# Editing an antibody Fv against a Lactuca helical-domain protein

The target was the bifunctional inhibitor/plant lipid transfer protein/seed storage helical domain-containing protein from Lactuca.

Target sequence, possibly a single domain of the protein: MNVPYVYGIAMILFGTLLLVKTQGGITSLYCDIEKLIPCLQYGDPAVRPPSRDSECCINIREQEPCLCMFWRDPEFQEEFDTPGALRVARFCRITLPNAAICG

Starting Fv, numbered sequentially along each chain: VH: EVQLQQSGPELVKPGASVKISCKASGYLGYFDSFNWVKQSHGKNLEWIGLIQLSKLTTRYNQKFKGKATLTVDKSSRTAYMELLSLTSEDSAVYYCARRFFSNLFKDVWGAGTTVTVSS VL: DIQMTQTTSSLSASLGDRVTISCRASQDISDQLHWYQQKPDGTVNLLIFYTSFLESGVPSRFSGSGSGTDYSLTISNLEQEDIATYFCQQGKTLQYTFGGGTKLEIK

Folding the sequences together gives this model.
């Protein structure tokens, strides 16, 4: 669906943002846990840590406002307190969700 | 659009086991899970458990541990629930539901499978 | 386990009415409350997730509100297709639990 609002490359992106606005919230359309898939490899300690320019760090920084929404889902809550998650947070310089921040 | 096709009704004897299926069409996301829900007498909904598609991790409602076993066959895109040692209390409609975590929070429910346990 | 209570088990209203269905949790569920519609034929659809967000394709006459332990679903301008049983479900803990349902009938 296309809508007249403009973002950068342009008309293709507008329908998505307007749908978020008309559905009474923005979190569901901007928040995509599948963007975190490139980060899963860092759960293996043999894999070198992510660089700040890696797909993992770029994506998790984009998704950082959404991490509380992901954390609040009990299916994923434990994933944010793993050695891999802590490693990604350190090297990508993001704050992991926890009960004090999201609670 | 994802759709869930559940296997047909089952009429079984007490003490037997039954295995019912839930086949997904359409896109299957890495973080998707299959949930199972029991509905007794057209009323009460009880969550049975879930199986995560990618990790094959299962989580069970404590009430259903030992009663239900959840599996998935990724190649056929089919989730299964086996119910053991059936009694009349197991007669119900059983729903599978798939949660999506992509751009939108969504559940899609199957049409349900009626299990009737009769003497 | 978190108990979900829908004290009204059935409700009768006229076409065009505004109807409010209540749901109470035994403890704070931090807005992690979802509403499902079950049609008479057994079909189950998610209507509202996280208290107030409408699922795609759900008419705007449906709305949700609440916080803490007290939540509600409102249907404005009741239509014939709204004949259904409505269930709330808490998504705060993996022991997901449902309310007992509120059956909506239209005269």
């Amino acid at each position: 669906m296309n809508v007249p609002y403009v973002y950068g490359i342009a008309m293709i992106l507008f329908g998505t943002l307007l749908l978020v606005k008309t559905q009474g919230g923005i979190t569901s359309l901007y928040c995509d846990i599948e963007k975190l898939i490139p980060c899963l490899q860092y759960g293996d300690p043999a894999v070198r840590p992510p660089s700040r320019d890696s797909e993992c760090c770029i994506n998790i920084r984009e998704q950082e406002p959404c991490l509380c929404m992901f954390w609040r889902d009990p299916e994923f809550q434990e994933e944010f307190d793993t050695p891999g998650a802590l490693r990604v947070a350190r090297f990508c310089r993001i704050t992991l969700p926890n009960a004090a921040i999201c609670g | 659009e994802v759709q869930l096709q559940q296997s047909g009704p089952e009429l079984v004897k007490p003490g037997a086991s039954v295995k019912i299926s839930c086949k997904a069409s359409g896109y299957l996301g890495y973080f998707d899970s299959f949930n199972w829900v029991k509905q007794s007498h057209g009323k009460n909904l009880e969550w049975i458990g879930l199986i995560q598609l990618s990790k094959l991790t299962t989580r069970y409602n404590q009430k259903f541990k030992g009663k239900a076993t959840l599996t998935v066959d990724k190649s056929s895109r089919t989730a299964y629930m086996e119910l053991l040692s059936l009694t009349s209390e197991d007669s119900a409609v059983y729903y599978c539901a798939r949660r999506f975590f992509s751009n939108l929070f969504k559940d899609v429910w199957g049409a349900g499978t009626t299990v009737t346990v009769s003497s | 386990d978190i108990q979900m209570t829908q004290t009204t088990s059935s409700l009768s209203a006229s076409l065009g009415d505004r109807v409010t269905i209540s749901c109470r949790a035994s403890q704070d569920i931090s807005d992690q409350l979802h509403w499902y519609q079950q049609k008479p034929d057994g079909t189950v659809n998610l209507l509202i997730f996280y208290t107030s967000f409408l699922e795609s394709g759900v008419p705007s006459r449906f709305s949700g509100s609440g916080s803490g332990t007290d939540y509600s679903l409102t249907i404005s301008n009741l239509e014939q297709e709204d004949i259904a049983t409505y269930f709330c479900q808490q998504g705060k803990t993996l022991q997901y639990t449902f309310g007992g349902g509120t059956k909506l009938e239209i005269k």

All structures and binding outcomes described here were computed predictions, not measurements.

## The light-chain framework and CDR-H2

Benchmarked against the starting design, which served as the first reference, the light-chain F49Y mutant ranked about equally for predicted binding. The edit added a hydroxyl group to an aromatic ring in the framework. Neither residue kept a consistent contact with the target, so the new hydrogen-bonding group apparently had no partner there. The edit was not kept.

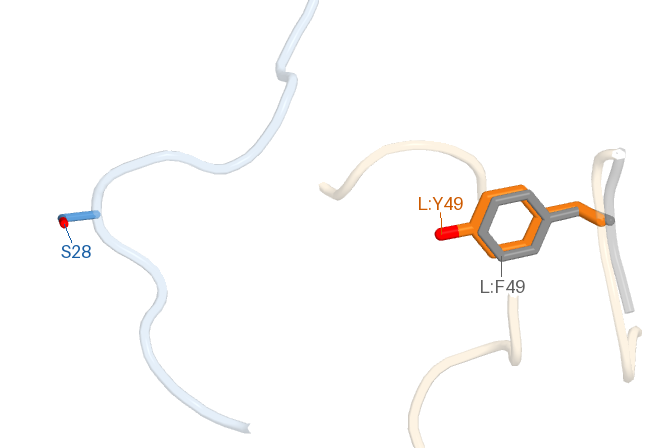
Light-chain F49Y near target S28, with the old side chain in gray, the new one in orange and the target residue in blue. Only one of the repeated predictions is pictured each time, with dashes for its possible hydrogen bonds; the text follows the consensus of the predictions, so the two can differ.

The model suggested that heavy-chain R59G severely hindered recognition of the target. In the reference, this CDR-H2 arginine formed a salt bridge with target E78. Glycine has no side chain to pair with a carboxylate, and it also makes the backbone more flexible. Loss of the charge pair was a likely cause, although the mutant could not be placed reliably on the target. R59 was retained.

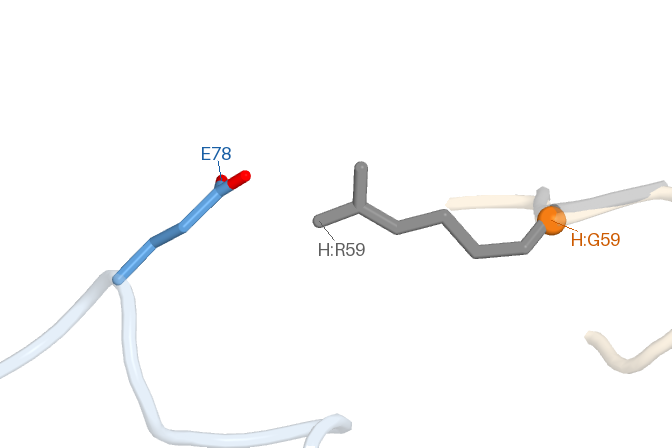
Heavy-chain R59G and target E78, with the mutant superimposed on the earlier design's pose.

## CDR-H3 and the target loop around D73

When introduced into the reference, heavy-chain F105I had essentially no effect on predicted binding. Although the position lay in CDR-H3, neither phenylalanine nor isoleucine engaged the target consistently. Elsewhere, the backbone of light-chain S30 gained a hydrogen bond to target R72, but this brought no evident benefit and the reference stayed the same.

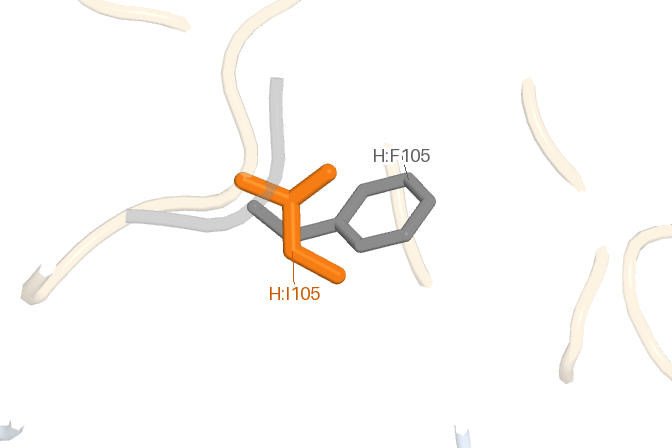
Heavy-chain F105I, with no target residue near enough to be drawn.

With heavy-chain F101E engineered into it, the Fv was predicted to be a far looser partner. The CDR-H3 phenylalanine had rested against target I33, D73 and F76, a patch that combined hydrophobic and acidic groups. The mutant gave no trustworthy binding geometry, so its contacts were unknown. A reasonable inference was that glutamate gave up the ring's packing while bringing a negative charge toward target D73 and E75. The edit was discarded.

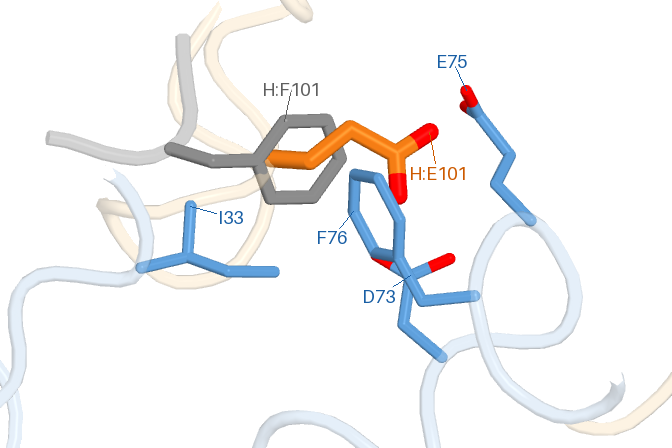
Heavy-chain F101E overlaid on the earlier design's pose, with target I33, D73, E75 and F76.

After heavy-chain F101K, the modelled interface was plausibly more stable, and this mutant became the reference. Lysine kept the contact with target F76 and formed salt bridges with target D73 and E75. The Fv also shifted on the target: heavy-chain R99 lost its own bridges to those two acids, and light-chain Y50 lost contact with target M69.

Lysine and glutamate both removed the ring, yet their outcomes were opposite, which pointed to the sign of the charge as the deciding property. Lysine probably suited this mixed patch because its methylene groups could lie against a ring while its amino group reached the carboxylates.

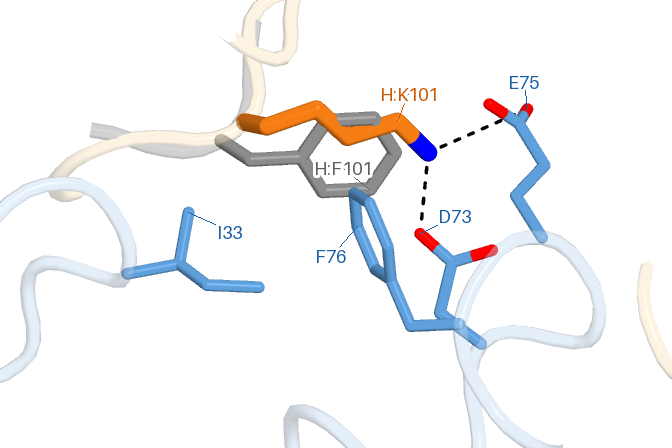
Heavy-chain F101K among target I33, D73, E75 and F76.

## CDR-H1, CDR-L1 and the base of CDR-H3

What heavy-chain F31M did to predicted binding was weaken it, and the edit was dropped. In the reference, this CDR-H1 phenylalanine lay against target I33, E34 and I37 on a helix and target F76 on a loop. Methionine reached the same residues, so the identity of the partners did not explain the loss. A flat, rigid ring may have filled the space between helix and loop better than a flexible chain.

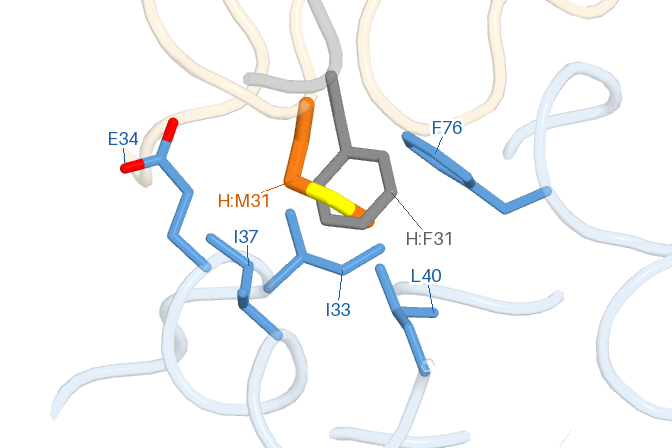
Heavy-chain F31M with target I33, E34, I37, L40 and F76.

Compared with the reference, the light-chain S30R mutant ranked about level for predicted binding. The CDR-L1 serine had used its backbone to hydrogen-bond to target R72. Arginine instead lay against target G103 and hydrogen-bonded to its backbone, but it also placed a positive charge close to target R72. The gains and costs may have cancelled, and serine was retained.

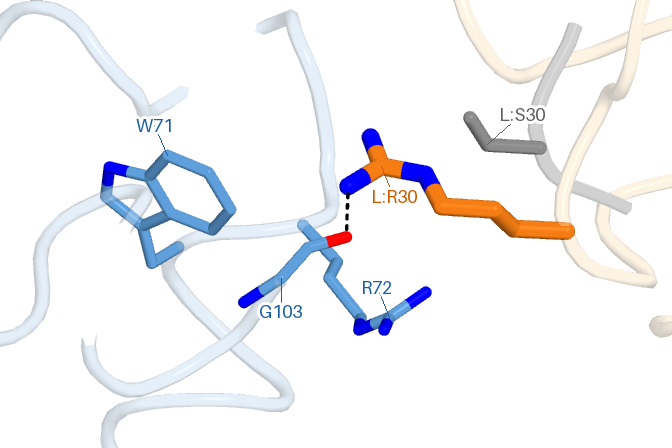
Light-chain S30R with target W71, R72 and G103.

The model indicated that heavy-chain F31T hindered recognition of the target. Threonine kept contact with target I33, E34 and F76 and added a hydrogen bond to E34, but it no longer reached I37, and the Fv moved on the target. The polar contact apparently did not make up for the smaller nonpolar surface. As with methionine, the result suggested a preference for the broad phenyl ring, which stayed in place.

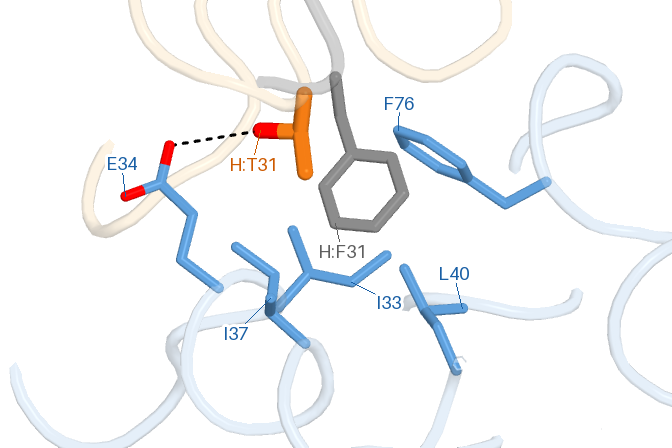
Heavy-chain F31T beside target I33, E34, I37, L40 and F76.

Once introduced, heavy-chain R99K improved predicted binding, and the new reference carried heavy-chain R99K/F101K. This arginine at the base of CDR-H3 had only grazed target E75 since the edit at position 101, and lysine made similarly slight contact. The contacts therefore did not account for the gain. One possibility was that the slimmer lysine fitted more easily near heavy-chain K101 while preserving a positive charge beside the acidic loop.

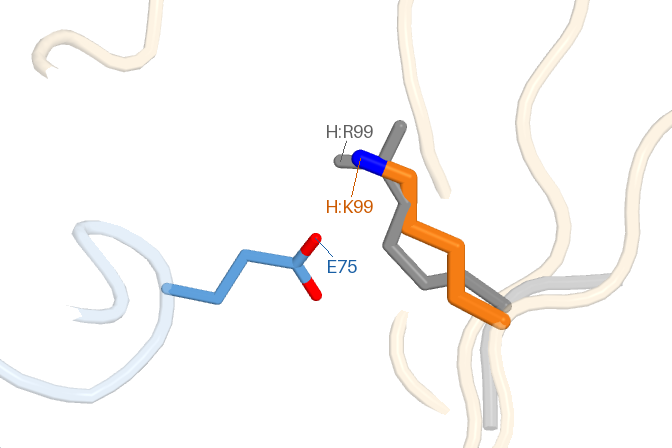
Heavy-chain R99K beside target E75.

When heavy-chain F31M was engineered into this newer reference, the Fv was again predicted to be a looser partner. Here phenylalanine contacted target I33, E34, I37, L40 and F76. Methionine gained a hydrogen bond from its backbone to target E34 but lost I33 and L40. In addition, heavy-chain Y30 parted from target L40, and heavy-chain Q52 lost its hydrogen bond to the backbone of target E75. The ring may thus have helped to seat other residues as well as itself, and it was kept.

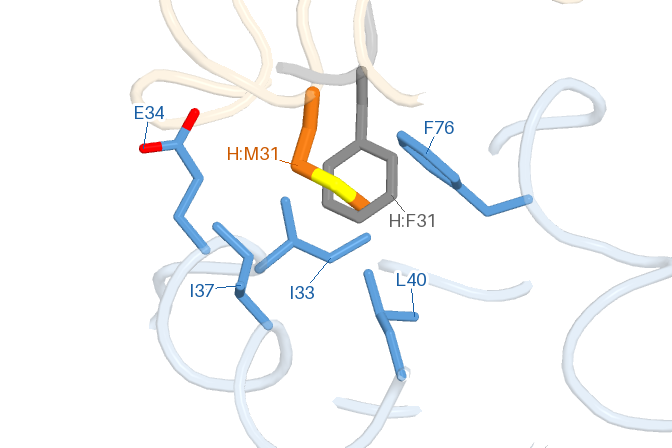
Heavy-chain F31M, shown with target I33, E34, I37, L40 and F76.

## CDR-L3 and CDR-L2

The modelled interface after light-chain Y96H was plausibly about as stable as before. The CDR-L3 tyrosine had leaned on target P74 and hydrogen-bonded to target E75, whereas the shorter histidine only brushed P74. Meanwhile, heavy-chain Y30 gained contact with target E34, and heavy-chain Q52 moved its hydrogen bond from the backbone of target E75 to the side chain. These adjustments may have offset the local loss. The edit was not carried forward.

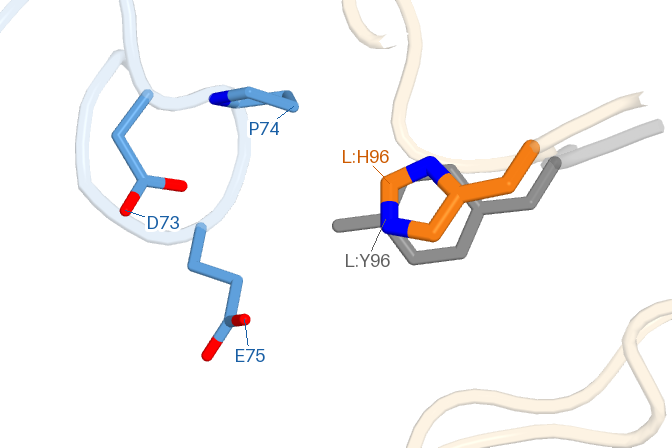
Light-chain Y96H with target D73, P74 and E75.

The predicted effect of light-chain L94W was to weaken binding. Leucine at this CDR-L3 position had fitted against target P74 and E75. Tryptophan, despite its larger surface, made only glancing contact with P74. The rigid indole probably could not settle against the loop as leucine had, and added hydrophobic area helps little unless it can be buried. Leucine remained in the reference.

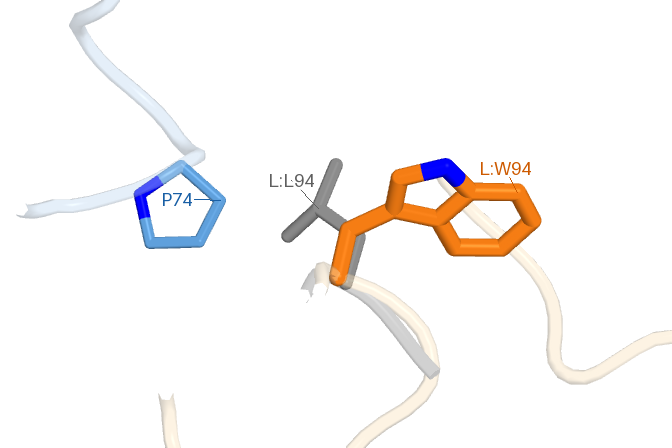
Light-chain L94W and target P74, with the earlier binder superimposed on the new pose.

Set against the reference, the light-chain F53I mutant ranked about the same for computed binding. The CDR-L2 phenylalanine had skimmed target M11 and I12, while isoleucine lay against target Y5. Both contacts involved the target's N-terminal segment, outside the main binding site, and exchanging one peripheral contact for another appeared to matter little. The reference was unchanged.

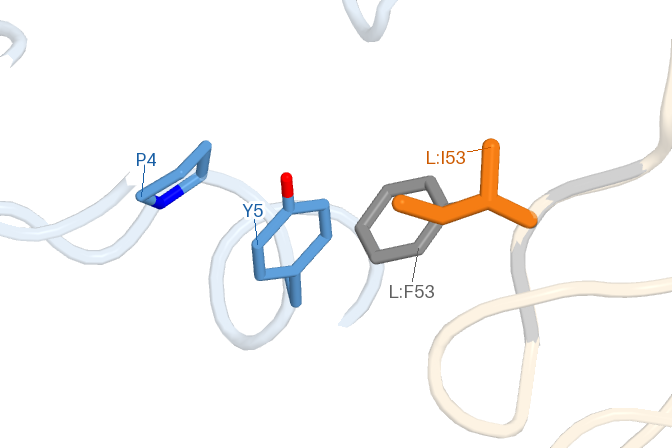
Light-chain F53I near target P4 and Y5, with the earlier binder overlaid on the new pose.

## CDR-H2 and the middle of CDR-H3

According to the model, heavy-chain L50Y hindered recognition of the target. Both leucine and tyrosine at this CDR-H2 position sat against target E75, and heavy-chain Y30 even gained contact with target E34, so the contacts offered no clear cause. The bulkier tyrosine may have crowded the space around target E75, where several binder side chains converged. The edit was set aside.

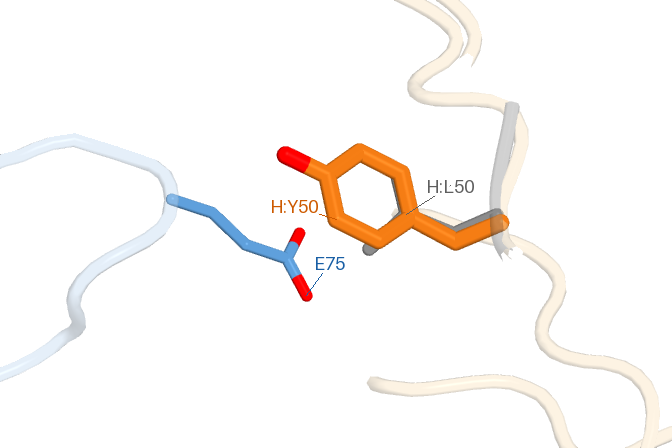
Heavy-chain L50Y beside target E75.

On introduction into the reference, heavy-chain S102K improved predicted binding. The CDR-H3 serine had touched target E34. Lysine preserved that contact and extended to target D32, lying against it and forming a salt bridge. Elsewhere, heavy-chain Y30 gained contact with target E34, and heavy-chain D32 no longer sat close to the like charge of that glutamate, although light-chain L94 lost contact with target E75. The new charge pair and the eased repulsion probably both contributed. This mutant became the reference.

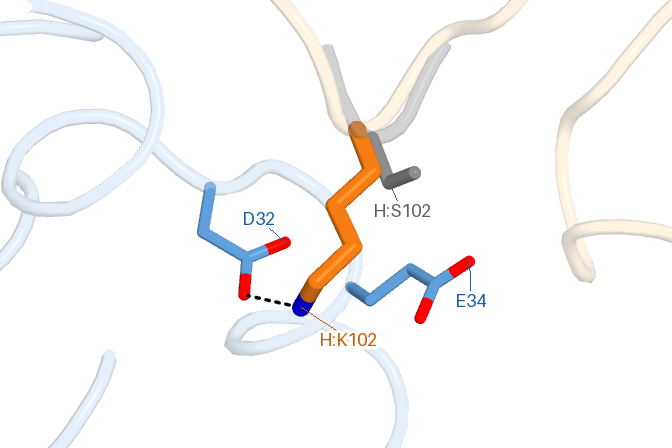
Heavy-chain S102K with target D32 and E34.

With heavy-chain Q52L built in, the Fv was predicted to be an essentially unchanged partner. The CDR-H2 glutamine had hydrogen-bonded to the backbone of target E75. The leucine side chain could form no such bond and made only marginal contact with E75, while heavy-chain Y30 lost its contact with target E34. The hydrogen bond seemed to contribute little overall, perhaps because water could satisfy the same groups. The edit was not adopted.

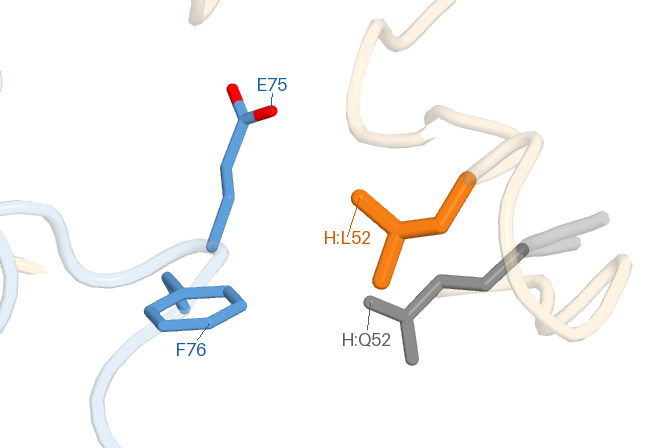
Heavy-chain Q52L with target E75 and F76.

## The interface as a whole

The best design carried heavy-chain R99K/F101K/S102K with an unaltered light chain. It ranked far above the starting Fv for predicted binding, and its interface was modelled with moderate confidence.

Final sequence: VH: EVQLQQSGPELVKPGASVKISCKASGYLGYFDSFNWVKQSHGKNLEWIGLIQLSKLTTRYNQKFKGKATLTVDKSSRTAYMELLSLTSEDSAVYYCARKFKKNLFKDVWGAGTTVTVSS VL: DIQMTQTTSSLSASLGDRVTISCRASQDISDQLHWYQQKPDGTVNLLIFYTSFLESGVPSRFSGSGSGTDYSLTISNLEQEDIATYFCQQGKTLQYTFGGGTKLEIK

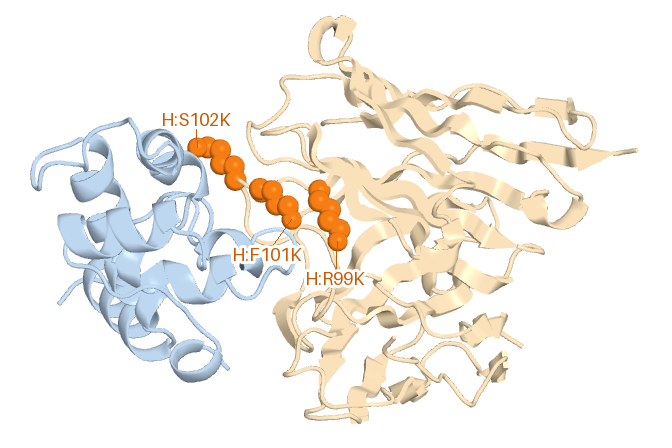
The whole final complex, with the target in pale blue, the binder in pale orange and the side chains that differ from the start as orange spheres.

The predictions favored positive side chains placed within reach of the target's acidic residues. In CDR-H3, heavy-chain K101 paired with target D73 and E75, and heavy-chain K102 with target D32. Heavy-chain K99 also bridged to target E75 in the final model, although it had not when first introduced. In CDR-H2, heavy-chain R59 paired with target E78 and heavy-chain K55 with target E79, though no edit tested the latter pair.

The predictions also favored nonpolar side chains of particular shapes. Phenylalanine at heavy-chain 31 spanned target I33, E34, I37, L40 and F76, with the untested heavy-chain Y30 beside it on the helix. Leucine was preferred to the larger aromatic residues tried at heavy-chain 50 and light-chain 94, next to target E75 and P74. Heavy-chain 52 and 105 and light-chain 30, 49, 53 and 96 each tolerated the one replacement tried, without benefit.

The changes to avoid, by these predictions, were an acid at heavy-chain 101, removal of the side chain at heavy-chain 59, a smaller or more flexible residue at heavy-chain 31, and aromatic bulk in place of either leucine. Predicted binding was best when a phenyl ring occupied the target's hydrophobic patch and lysine and arginine met the carboxylates around it.